# Mutational analysis of an antibody Fv against an Xre/MbcA/ParS antitoxin protein

The target is an antitoxin Xre/MbcA/ParS toxin-binding domain-containing protein from Hyphomicrobiales, possibly a single domain of it.

Target sequence: MTYSGRPAPDTDAAQLLLDNNAKARALFFAEWPCLTSMQISEAAVHGSKNPSMATSRWKSGGKIFSVEHKGMEFFPAFQFQDGQPHETIGRVLSVLGKRKTGWQMAFWLTSPNGWLDGKRPAECLNDVDAVVGAAAEEAQTIVG

Starting Fv: VH: QVQLQESGAELVRPGASVKLSCKASGYTGTWGANNWVKQRPGQGLEWIGNIFINIGYTNYNQKFKDKATLTVDKSSNTAYIQLSSPTSEDSAVYYCTRQERLEFYWGQGTTLTVSA VL: DIQLTQSPALMSASPGEKVTMTCSASSSVELFYWYQQKPRSSPKPWIYLASNLNSGVPARFSGSGSGTSYSLTISSMEAEDAATYYCQQKNQLPQTFGGGTKLELK

Folding the sequences together gives this model.
């Protein structure tokens, strides 16, 4: 979100917030491989004529998500299997996609999850029902 | 728990293509990449390139793009590096490496000797 | 390509001495790592993300730095620390290593 027409935030507080976000994103990239749309398209379909078209189509169809870093779009590699979107990702996005930004989705998928006995959703995507169940619980957070 | 087992030492003649292997056991991070690193005797480390295991996409250091071909056999969890037209400059130890989250794994290295 | 320059190329330290070696990058990096390598062995992951010790690394080791300037410090040299240390960046392809600092026991 960009602040347009708003007073500048406190310089020290704004810098601390930016530093924390930058550290979390750097750690994410260090821990979880990410690819560009070109890299994914080259791998997903041998001989693809329009390398970026596959990721655009999958993203608009709710099958994958991306994160933005320094003006570039990246796709966490865990969401693909055999060059295609993993089914579980699309199902998680159908439940949580409107509730989370790309980065929030990335961090949710890679954080220990109490509904998964402390496992990270990204590391157990083949347990489709468990991960989708955890997404459903996340979507229906209950105060109390 | 994760082990990267590289193929044994190779002695080849100049020009005879050679293929080195790296079999992973206990590795579950198939969304990641297998990297290859070269070390000549008494020299430092050079990154050759990597291959993403599930996707098959490769990145090459430009220095090695006409020398090395990286492939992977997902069913055997084995990564390969093929070296074309070897010369004495290619005599080195070749390491495979992988990462799973913040765990970093290195194979024992394969010594390649290119004889005249 | 991001060039990593390690300094010094060779150094000696007596048991108990504090050791500091440096690695400078030709442009700013963030994904920055250190490796220890002994003769006839593969490199061992030593420090990840500039300052985090890998499992099994003695607490006398520390890493610091950001941007283009990084260092590895041993608070008190021990005989087993004699090795060659390499820095690495993964911010930009090709990934690159420094030329190494060989640390010898005096």
């Amino acid at each position: 979100m960009t602040y347009s027409g708003r007073p500048a935030p406190d310089t020290d507080a704004a810098q601390l917030l930016l530093d924390n976000n930058a550290k979390a994103r750097a750690l994410f990239f260090a821990e979880w491989p990410c690819l560009t749309s070109m890299q994914i398209s080259e791998a997903a379909v041998h001989g693809s004529k329009n390398p970026s078209m596959a990721t655009s189509r999958w993203k608009s169809g709710g099958k994958i998500f991306s994160v933005e870093h320094k003006g570039m779009e990246f796709f966490p590699a865990f969401q693909f299997q055999d060059g295609q979107p993993h089914e579980t990702i699309g199902r998680v996005l159908s439940v949580l996609g409107k509730r989370k930004t790309g980065w929030q989705m990335a961090f949710w998928l890679t954080s220990p999850n109490g509904w998964l006995d402390g496992k990270r959703p990204a590391e157990c995507l083949n347990d489709v029902d468990a991960v989708v169940g955890a997404a459903a619980e996340e979507a229906q957070t209950i105060v109390g | 728990q994760v082990q990267l087992q590289e193929s044994g030492a190779e002695l080849v003649r100049p020009g005879a293509s050679v293929k080195l292997s790296c079999k992973a056991s206990g590795y579950t991070g198939t969304w990641g990449a297998n990297n290859w690193v070269k070390q000549r005797p008494g020299q430092g480390l050079e990154w050759i390139g990597n291959i993403f295991i599930n996707i098959g996409y490769t990145n090459y250091n430009q220095k090695f793009k006409d020398k090395a071909t990286l492939t992977v056999d997902k069913s055997s969890n084995t990564a390969y590096i093929q070296l074309s037209s070897p010369t004495s400059e290619d005599s080195a130890v070749y390491y495979c490496t992988r990462q799973e989250r913040l765990e970093f794994y290195w194979g024992q290295g394969t010594t390649l000797t290119v004889s005249a | 390509d991001i060039q990593l320059t390690q300094s010094p190329a060779l150094m000696s330290a007596s048991p108990g001495e504090k050791v500091t070696m440096t690695c400078s990058a030709s442009s700013s990096v963030e994904l920055f790592y250190w490796y220890q390598q002994k003769p006839r062995s593969s490199p061992k992951p030593w420090i990840y993300l500039a300052s985090n010790l890998n499992s099994g690394v003695p607490a006398r080791f520390s890493g610091s730095g950001s941007g283009t300037s990084y260092s590895l410090t041993i608070s008190s040299m021990e005989a087993e620390d004699a090795a060659t240390y390499y820095c690495q960046q993964k911010n930009q392809l090709p990934q690159t290593f420094g030329g190494g600092t060989k640390l010898e026991l005096k």

The site spans a helix bearing Leu27, Ala30 and Glu31, the loop from Trp32 to Leu35, a helix bearing Gln39, and the stretch from Ala77 to Asp82, with Arg120 and Glu123 alongside. Binder residues carry the prefix VH or VL and are numbered sequentially along each chain; unprefixed residues belong to the target. Each design is built on and compared with the best so far, called the reference. All structures and binding effects here come from computation, not experiment.

## 1. VH arginine 101 to glutamine

In CDR-H3, VH Arg101 packs against Glu31 and Trp32 and forms salt bridges with Glu31 and Glu123, although it lies near the like-charged Arg120. Mutation to glutamine is expected to weaken binding. The pose shifts, and the new residue keeps only a hydrogen bond from its backbone to Glu31. Losing the salt bridges probably outweighs any relief of repulsion, and the starting Fv remains the reference.

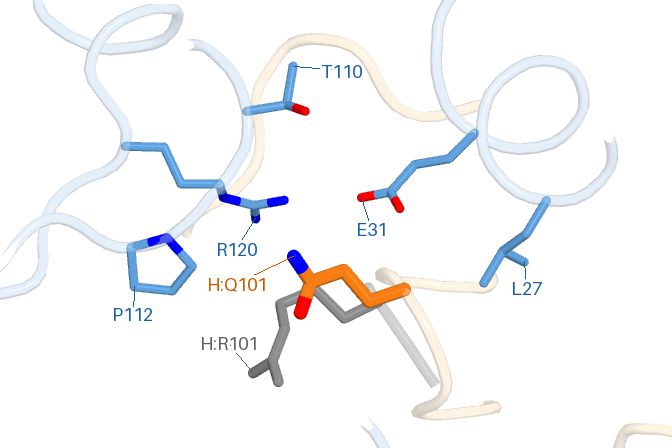
VH arginine 101 to glutamine near Glu31 and Arg120, with the old binder laid onto the new pose, the old side chain gray, the new one orange and target residues blue. Only one of the repeated predictions is pictured each time, with dashes for its possible hydrogen bonds; the text follows the consensus of the predictions, so the two can differ.

## 2. VH isoleucine 55 to valine

VH Ile55, in CDR-H2, rests on Leu35, Ala43 and Phe80. With valine in its place, predicted affinity holds steady. Valine reaches the same residues, suggesting that a slightly smaller branched hydrocarbon serves this nonpolar patch equally well. The reference is unchanged.

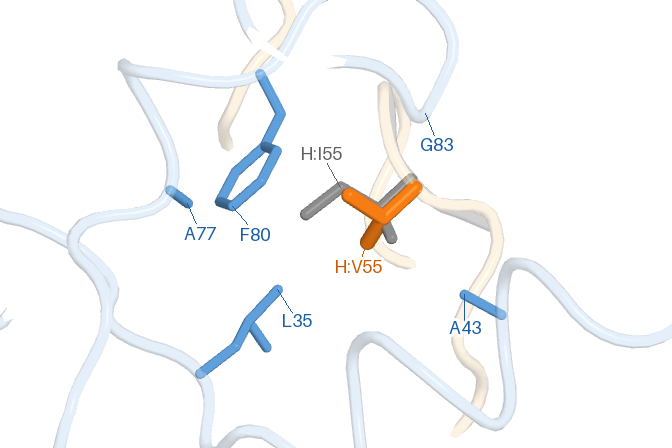
VH isoleucine 55 to valine beside Leu35, Ala43 and Phe80.

## 3. VH isoleucine 55 to arginine

Arginine replaces the same isoleucine, which contacts Leu35, Ala43 and Phe80. The mutation severely impairs predicted binding and is dropped. No reliable binding arrangement emerges, plausibly because a long, charged side chain is costly to bury on a hydrophobic surface.

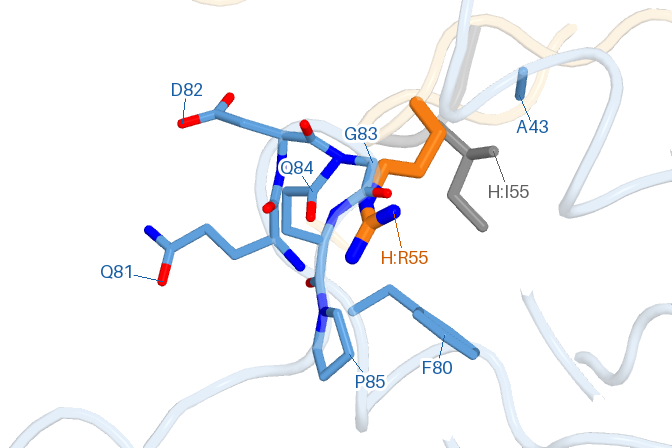
VH isoleucine 55 to arginine, laid onto the earlier pose near Ala43, Phe80 and Asp82.

## 4. VH phenylalanine 52 to tyrosine

VH Phe52, also in CDR-H2, lies against Pro33 and Leu35. Tyrosine is expected to leave binding about as it is, so the reference stands. The ring keeps both contacts, and the added hydroxyl appears to be tolerated without contributing.

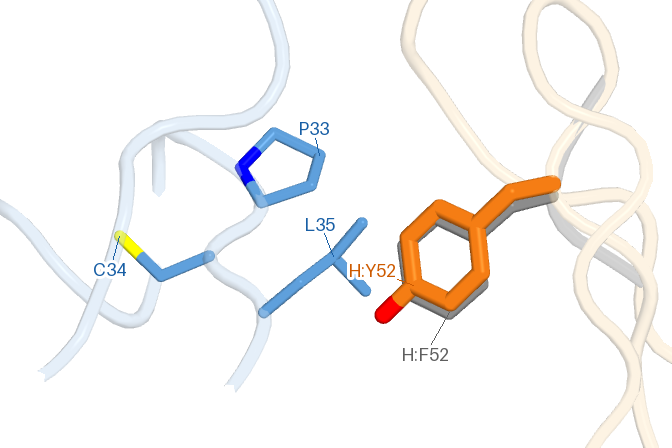
VH phenylalanine 52 to tyrosine beside Pro33, Cys34 and Leu35.

## 5. VH phenylalanine 52 to aspartate

Here aspartate replaces the ring that covers Pro33 and Leu35. Predicted affinity falls sharply, and the mutation is not kept. The Fv has no dependable pose, probably because a short carboxylate offers little packing surface and finds no charged partner on this loop.

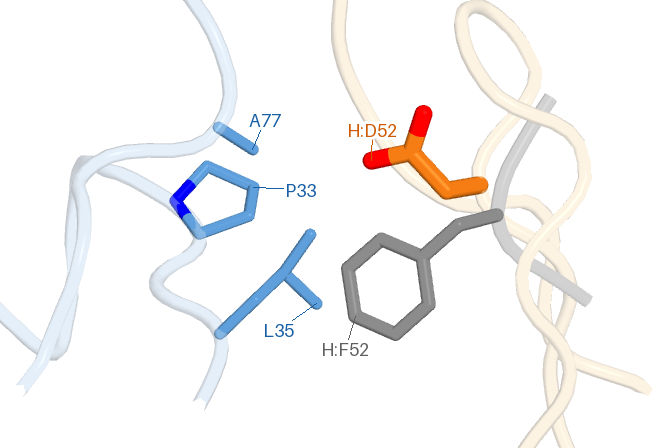
VH phenylalanine 52 to aspartate near Pro33, Leu35 and Ala77.

## 6. VH leucine 102 to asparagine

VH Leu102, in CDR-H3, sits on the helix at Leu27, Ala30 and Glu31. Asparagine greatly impairs modelled binding and is discarded. The complex cannot be placed with confidence. Since the two side chains are similar in size, the likely cause is a polar amide on a largely nonpolar helix face.

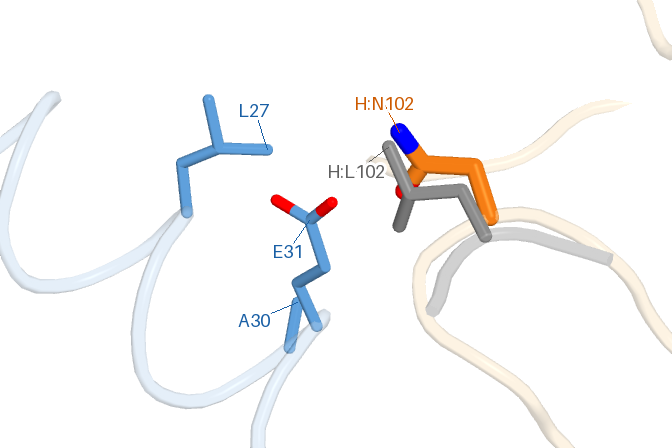
VH leucine 102 to asparagine, laid onto the earlier pose beside Leu27, Ala30 and Glu31.

## 7. VH tryptophan 31 to phenylalanine, glycine 32 to tyrosine and glutamate 100 to histidine

In CDR-H1, VH Trp31 packs against Trp32, Pro33, Ala77 and Phe78, while VH Gly32 only grazes Pro33. VH Glu100, in CDR-H3, makes no persistent contact. Together, the three mutations are expected to improve binding greatly, and this design becomes the reference.

VH Tyr32 takes over the tryptophan's patch, leaving VH Phe31 without a stable contact, and VH His100 hydrogen-bonds to Glu123. Elsewhere, VH Phe52 gains Cys34, VH Tyr57 gains Leu35, and VH Asn54 forms a backbone hydrogen bond with Gly83. A better-seated ring and the removal of an acid near Glu123 may both help, but no single mutation can be credited.

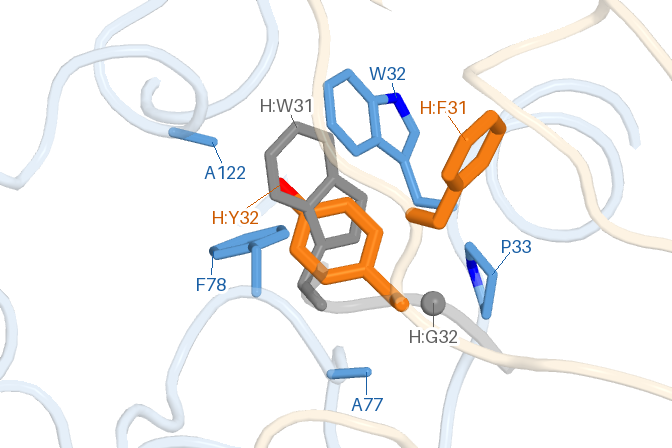
VH tryptophan 31 to phenylalanine and glycine 32 to tyrosine near Trp32, Pro33, Ala77 and Phe78, with the old binder laid onto the new pose.

## 8. VH arginine 101 to aspartate

In the new reference, VH Arg101 packs against Glu31, Trp32 and Arg120 and forms a salt bridge with Glu31. With aspartate, predicted affinity drops steeply, and arginine is retained. No credible pose remains. Repulsion from Glu31 and Glu123 probably dominates any attraction to Arg120, consistent with the milder loss for neutral glutamine.

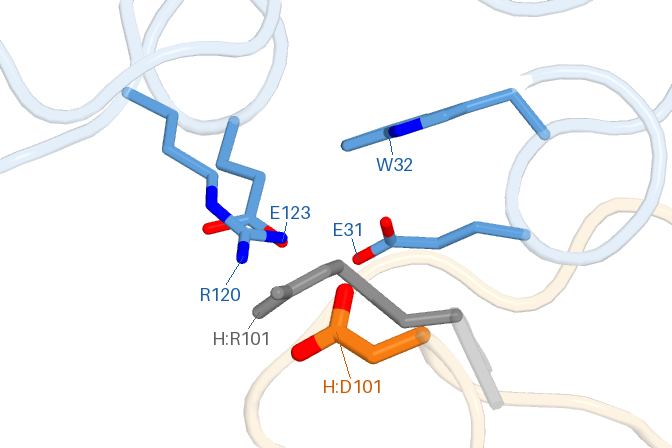
VH arginine 101 to aspartate among Glu31, Trp32, Arg120 and Glu123.

## 9. VL asparagine 91 to aspartate

VL Asn91, in CDR-L3, has no lasting contact with the target. Aspartate improves predicted binding and is carried into the reference. It forms a salt bridge with Lys70, and because its shape barely differs from asparagine, the added charge is the likely source of the gain.

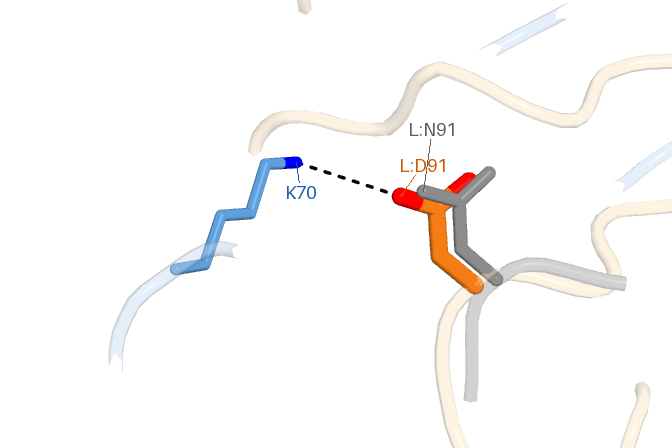
VL asparagine 91 to aspartate near Lys70.

## 10. VH tyrosine 32 to isoleucine

VH Tyr32 spans Trp32, Pro33, Ala77 and Phe78. Isoleucine is expected to weaken binding, so tyrosine stays. The new side chain reaches only Pro33 and Phe78, while VH Phe52 loses Cys34 and VH Gln99 loses Pro33. Hydrophobicity alone seems insufficient on a patch that a broad ring covers more fully.

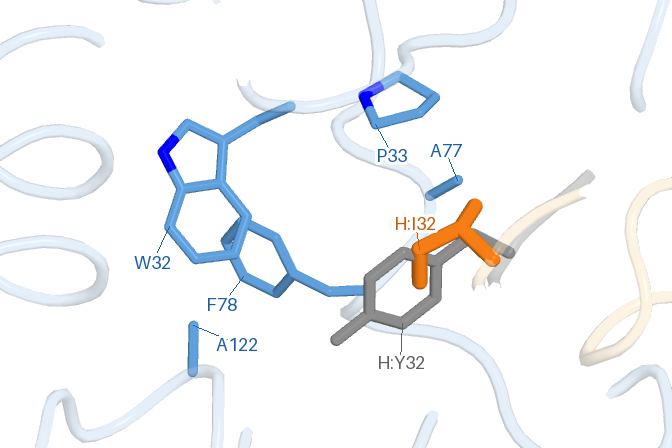
VH tyrosine 32 to isoleucine beside Trp32, Pro33, Ala77 and Phe78.

## 11. VH tyrosine 57 to valine

VH Tyr57, in CDR-H2, contacts Leu35, Gln39, Ala43 and Pro51. With valine, predicted affinity rises, and this design becomes the reference. Valine keeps only Leu35 and Gln39, but VH Ile55 now reaches Ile40. The smaller side chain may let the loop settle more closely, although the contacts do not fully explain the gain.

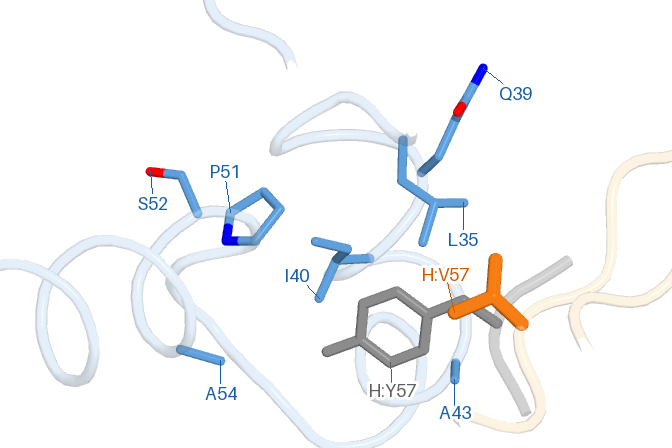
VH tyrosine 57 to valine near Leu35, Gln39, Ile40, Ala43 and Pro51.

## 12. VH isoleucine 55 to lysine

VH Ile55 now packs against Ile40, Phe80 and Gly83. Lysine strongly impairs modelled binding and is not adopted. The Fv takes a different pose, with the lysine touching Ala77 and hydrogen-bonding to the Phe80 backbone. As with arginine, a long cation appears unsuited to a spot that accepts isoleucine or valine.

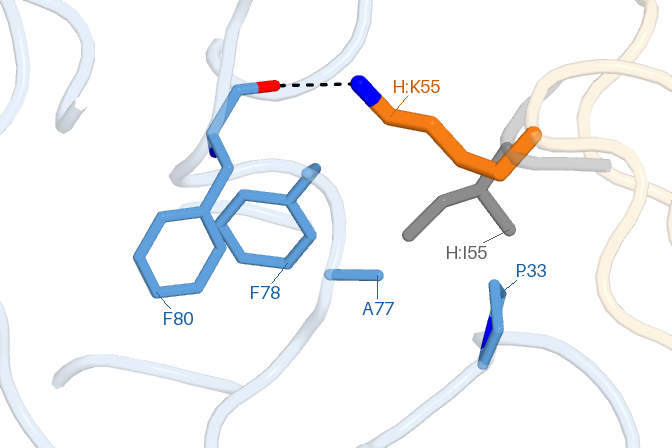
VH isoleucine 55 to lysine near Ala77 and Phe80, with the old binder laid onto the new pose.

## 13. VH phenylalanine 104 to tyrosine

VH Phe104, in CDR-H3, only brushes Ala30. Tyrosine is expected to make little difference to binding, and the reference is unchanged. It gains a hydrogen bond to the Ala30 backbone, which perhaps merely replaces one to water.

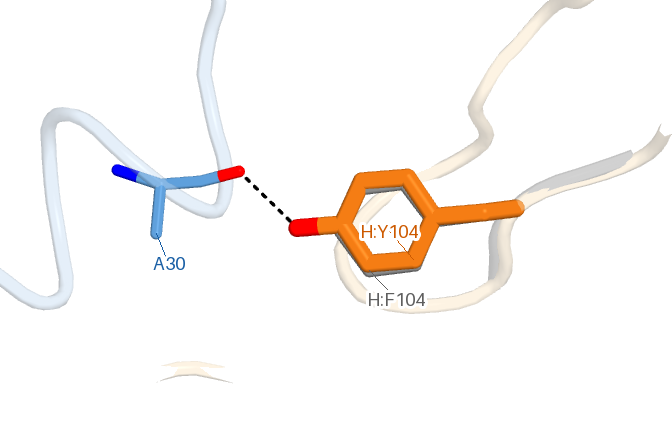
VH phenylalanine 104 to tyrosine beside Ala30.

## 14. VH phenylalanine 104 to isoleucine

Isoleucine replaces the same ring, with its marginal contact to Ala30. Predicted affinity stays level, and phenylalanine is retained. Isoleucine makes no stable contact, and VL Leu49 loses Ala26. Both substitutions suggest that position 104 contributes little.

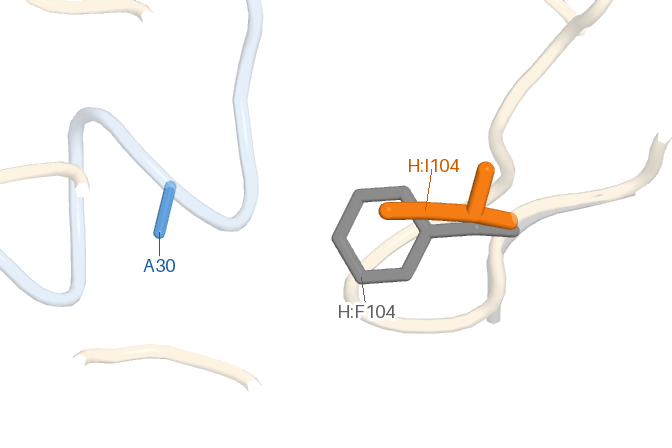
VH phenylalanine 104 to isoleucine near Ala30.

## 15. VH phenylalanine 52 to tryptophan

In the current reference, VH Phe52 contacts Pro33, Cys34, Leu35 and Ala77. Tryptophan impairs predicted binding and is not kept. It loses Cys34, and VH Tyr32 loses Trp32. Given that tyrosine is tolerated, the larger double ring probably disturbs the neighboring packing.

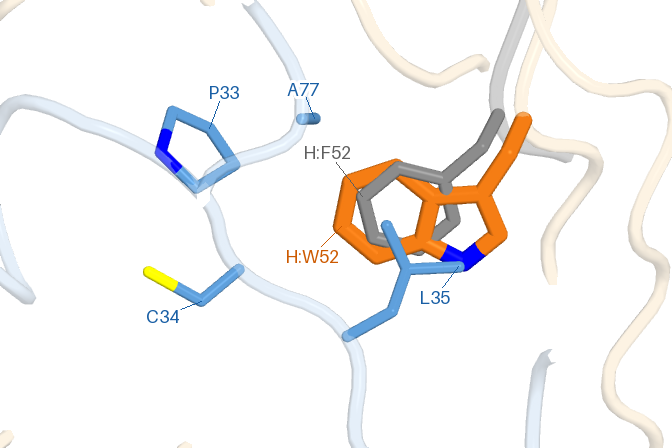
VH phenylalanine 52 to tryptophan beside Pro33, Cys34, Leu35 and Ala77.

## Final design and target preferences

Design 11 is the best overall, with a confidently modelled interface and far better predicted binding than the starting Fv. It carries VH Phe31, Tyr32, Val57 and His100, together with VL Asp91.

Final Fv: VH: QVQLQESGAELVRPGASVKLSCKASGYTGTFYANNWVKQRPGQGLEWIGNIFINIGVTNYNQKFKDKATLTVDKSSNTAYIQLSSPTSEDSAVYYCTRQHRLEFYWGQGTTLTVSA VL: DIQLTQSPALMSASPGEKVTMTCSASSSVELFYWYQQKPRSSPKPWIYLASNLNSGVPARFSGSGSGTSYSLTISSMEAEDAATYYCQQKDQLPQTFGGGTKLELK

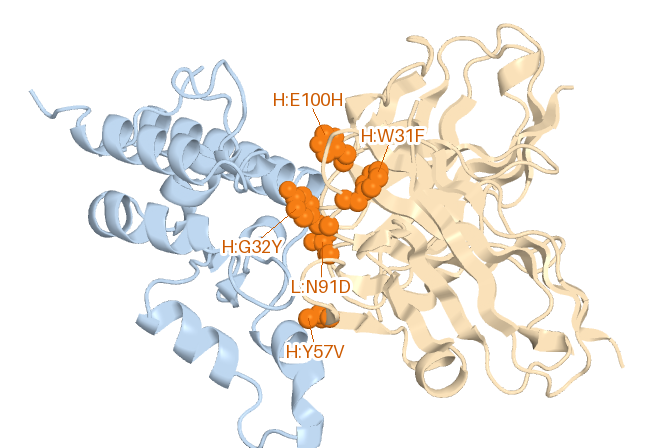
The final complex, with the target pale blue, the binder pale orange and side chains that differ from the start as orange spheres.

The predictions favor a hydrophobic center around Pro33, covered by an aromatic ring at VH 32 and phenylalanine or tyrosine at VH 52. Compact aliphatic side chains suit the flanks: isoleucine or valine at VH 55, valine at VH 57, and leucine at VH 102 against Leu27 and Ala30.

Around this center, they favor complementary polar and charged groups. Arginine at VH 101 faces Glu31 and Glu123, and histidine at VH 100, tested only in combination, hydrogen-bonds to Glu123. An acid at VL 91 is favored near Lys70, although in the final model the salt bridge to that lysine comes from VL Glu30.

The predictions argue against long cations at VH 55, aspartate or tryptophan at VH 52, isoleucine at VH 32, a polar amide at VH 102, and loss or reversal of the charge at VH 101.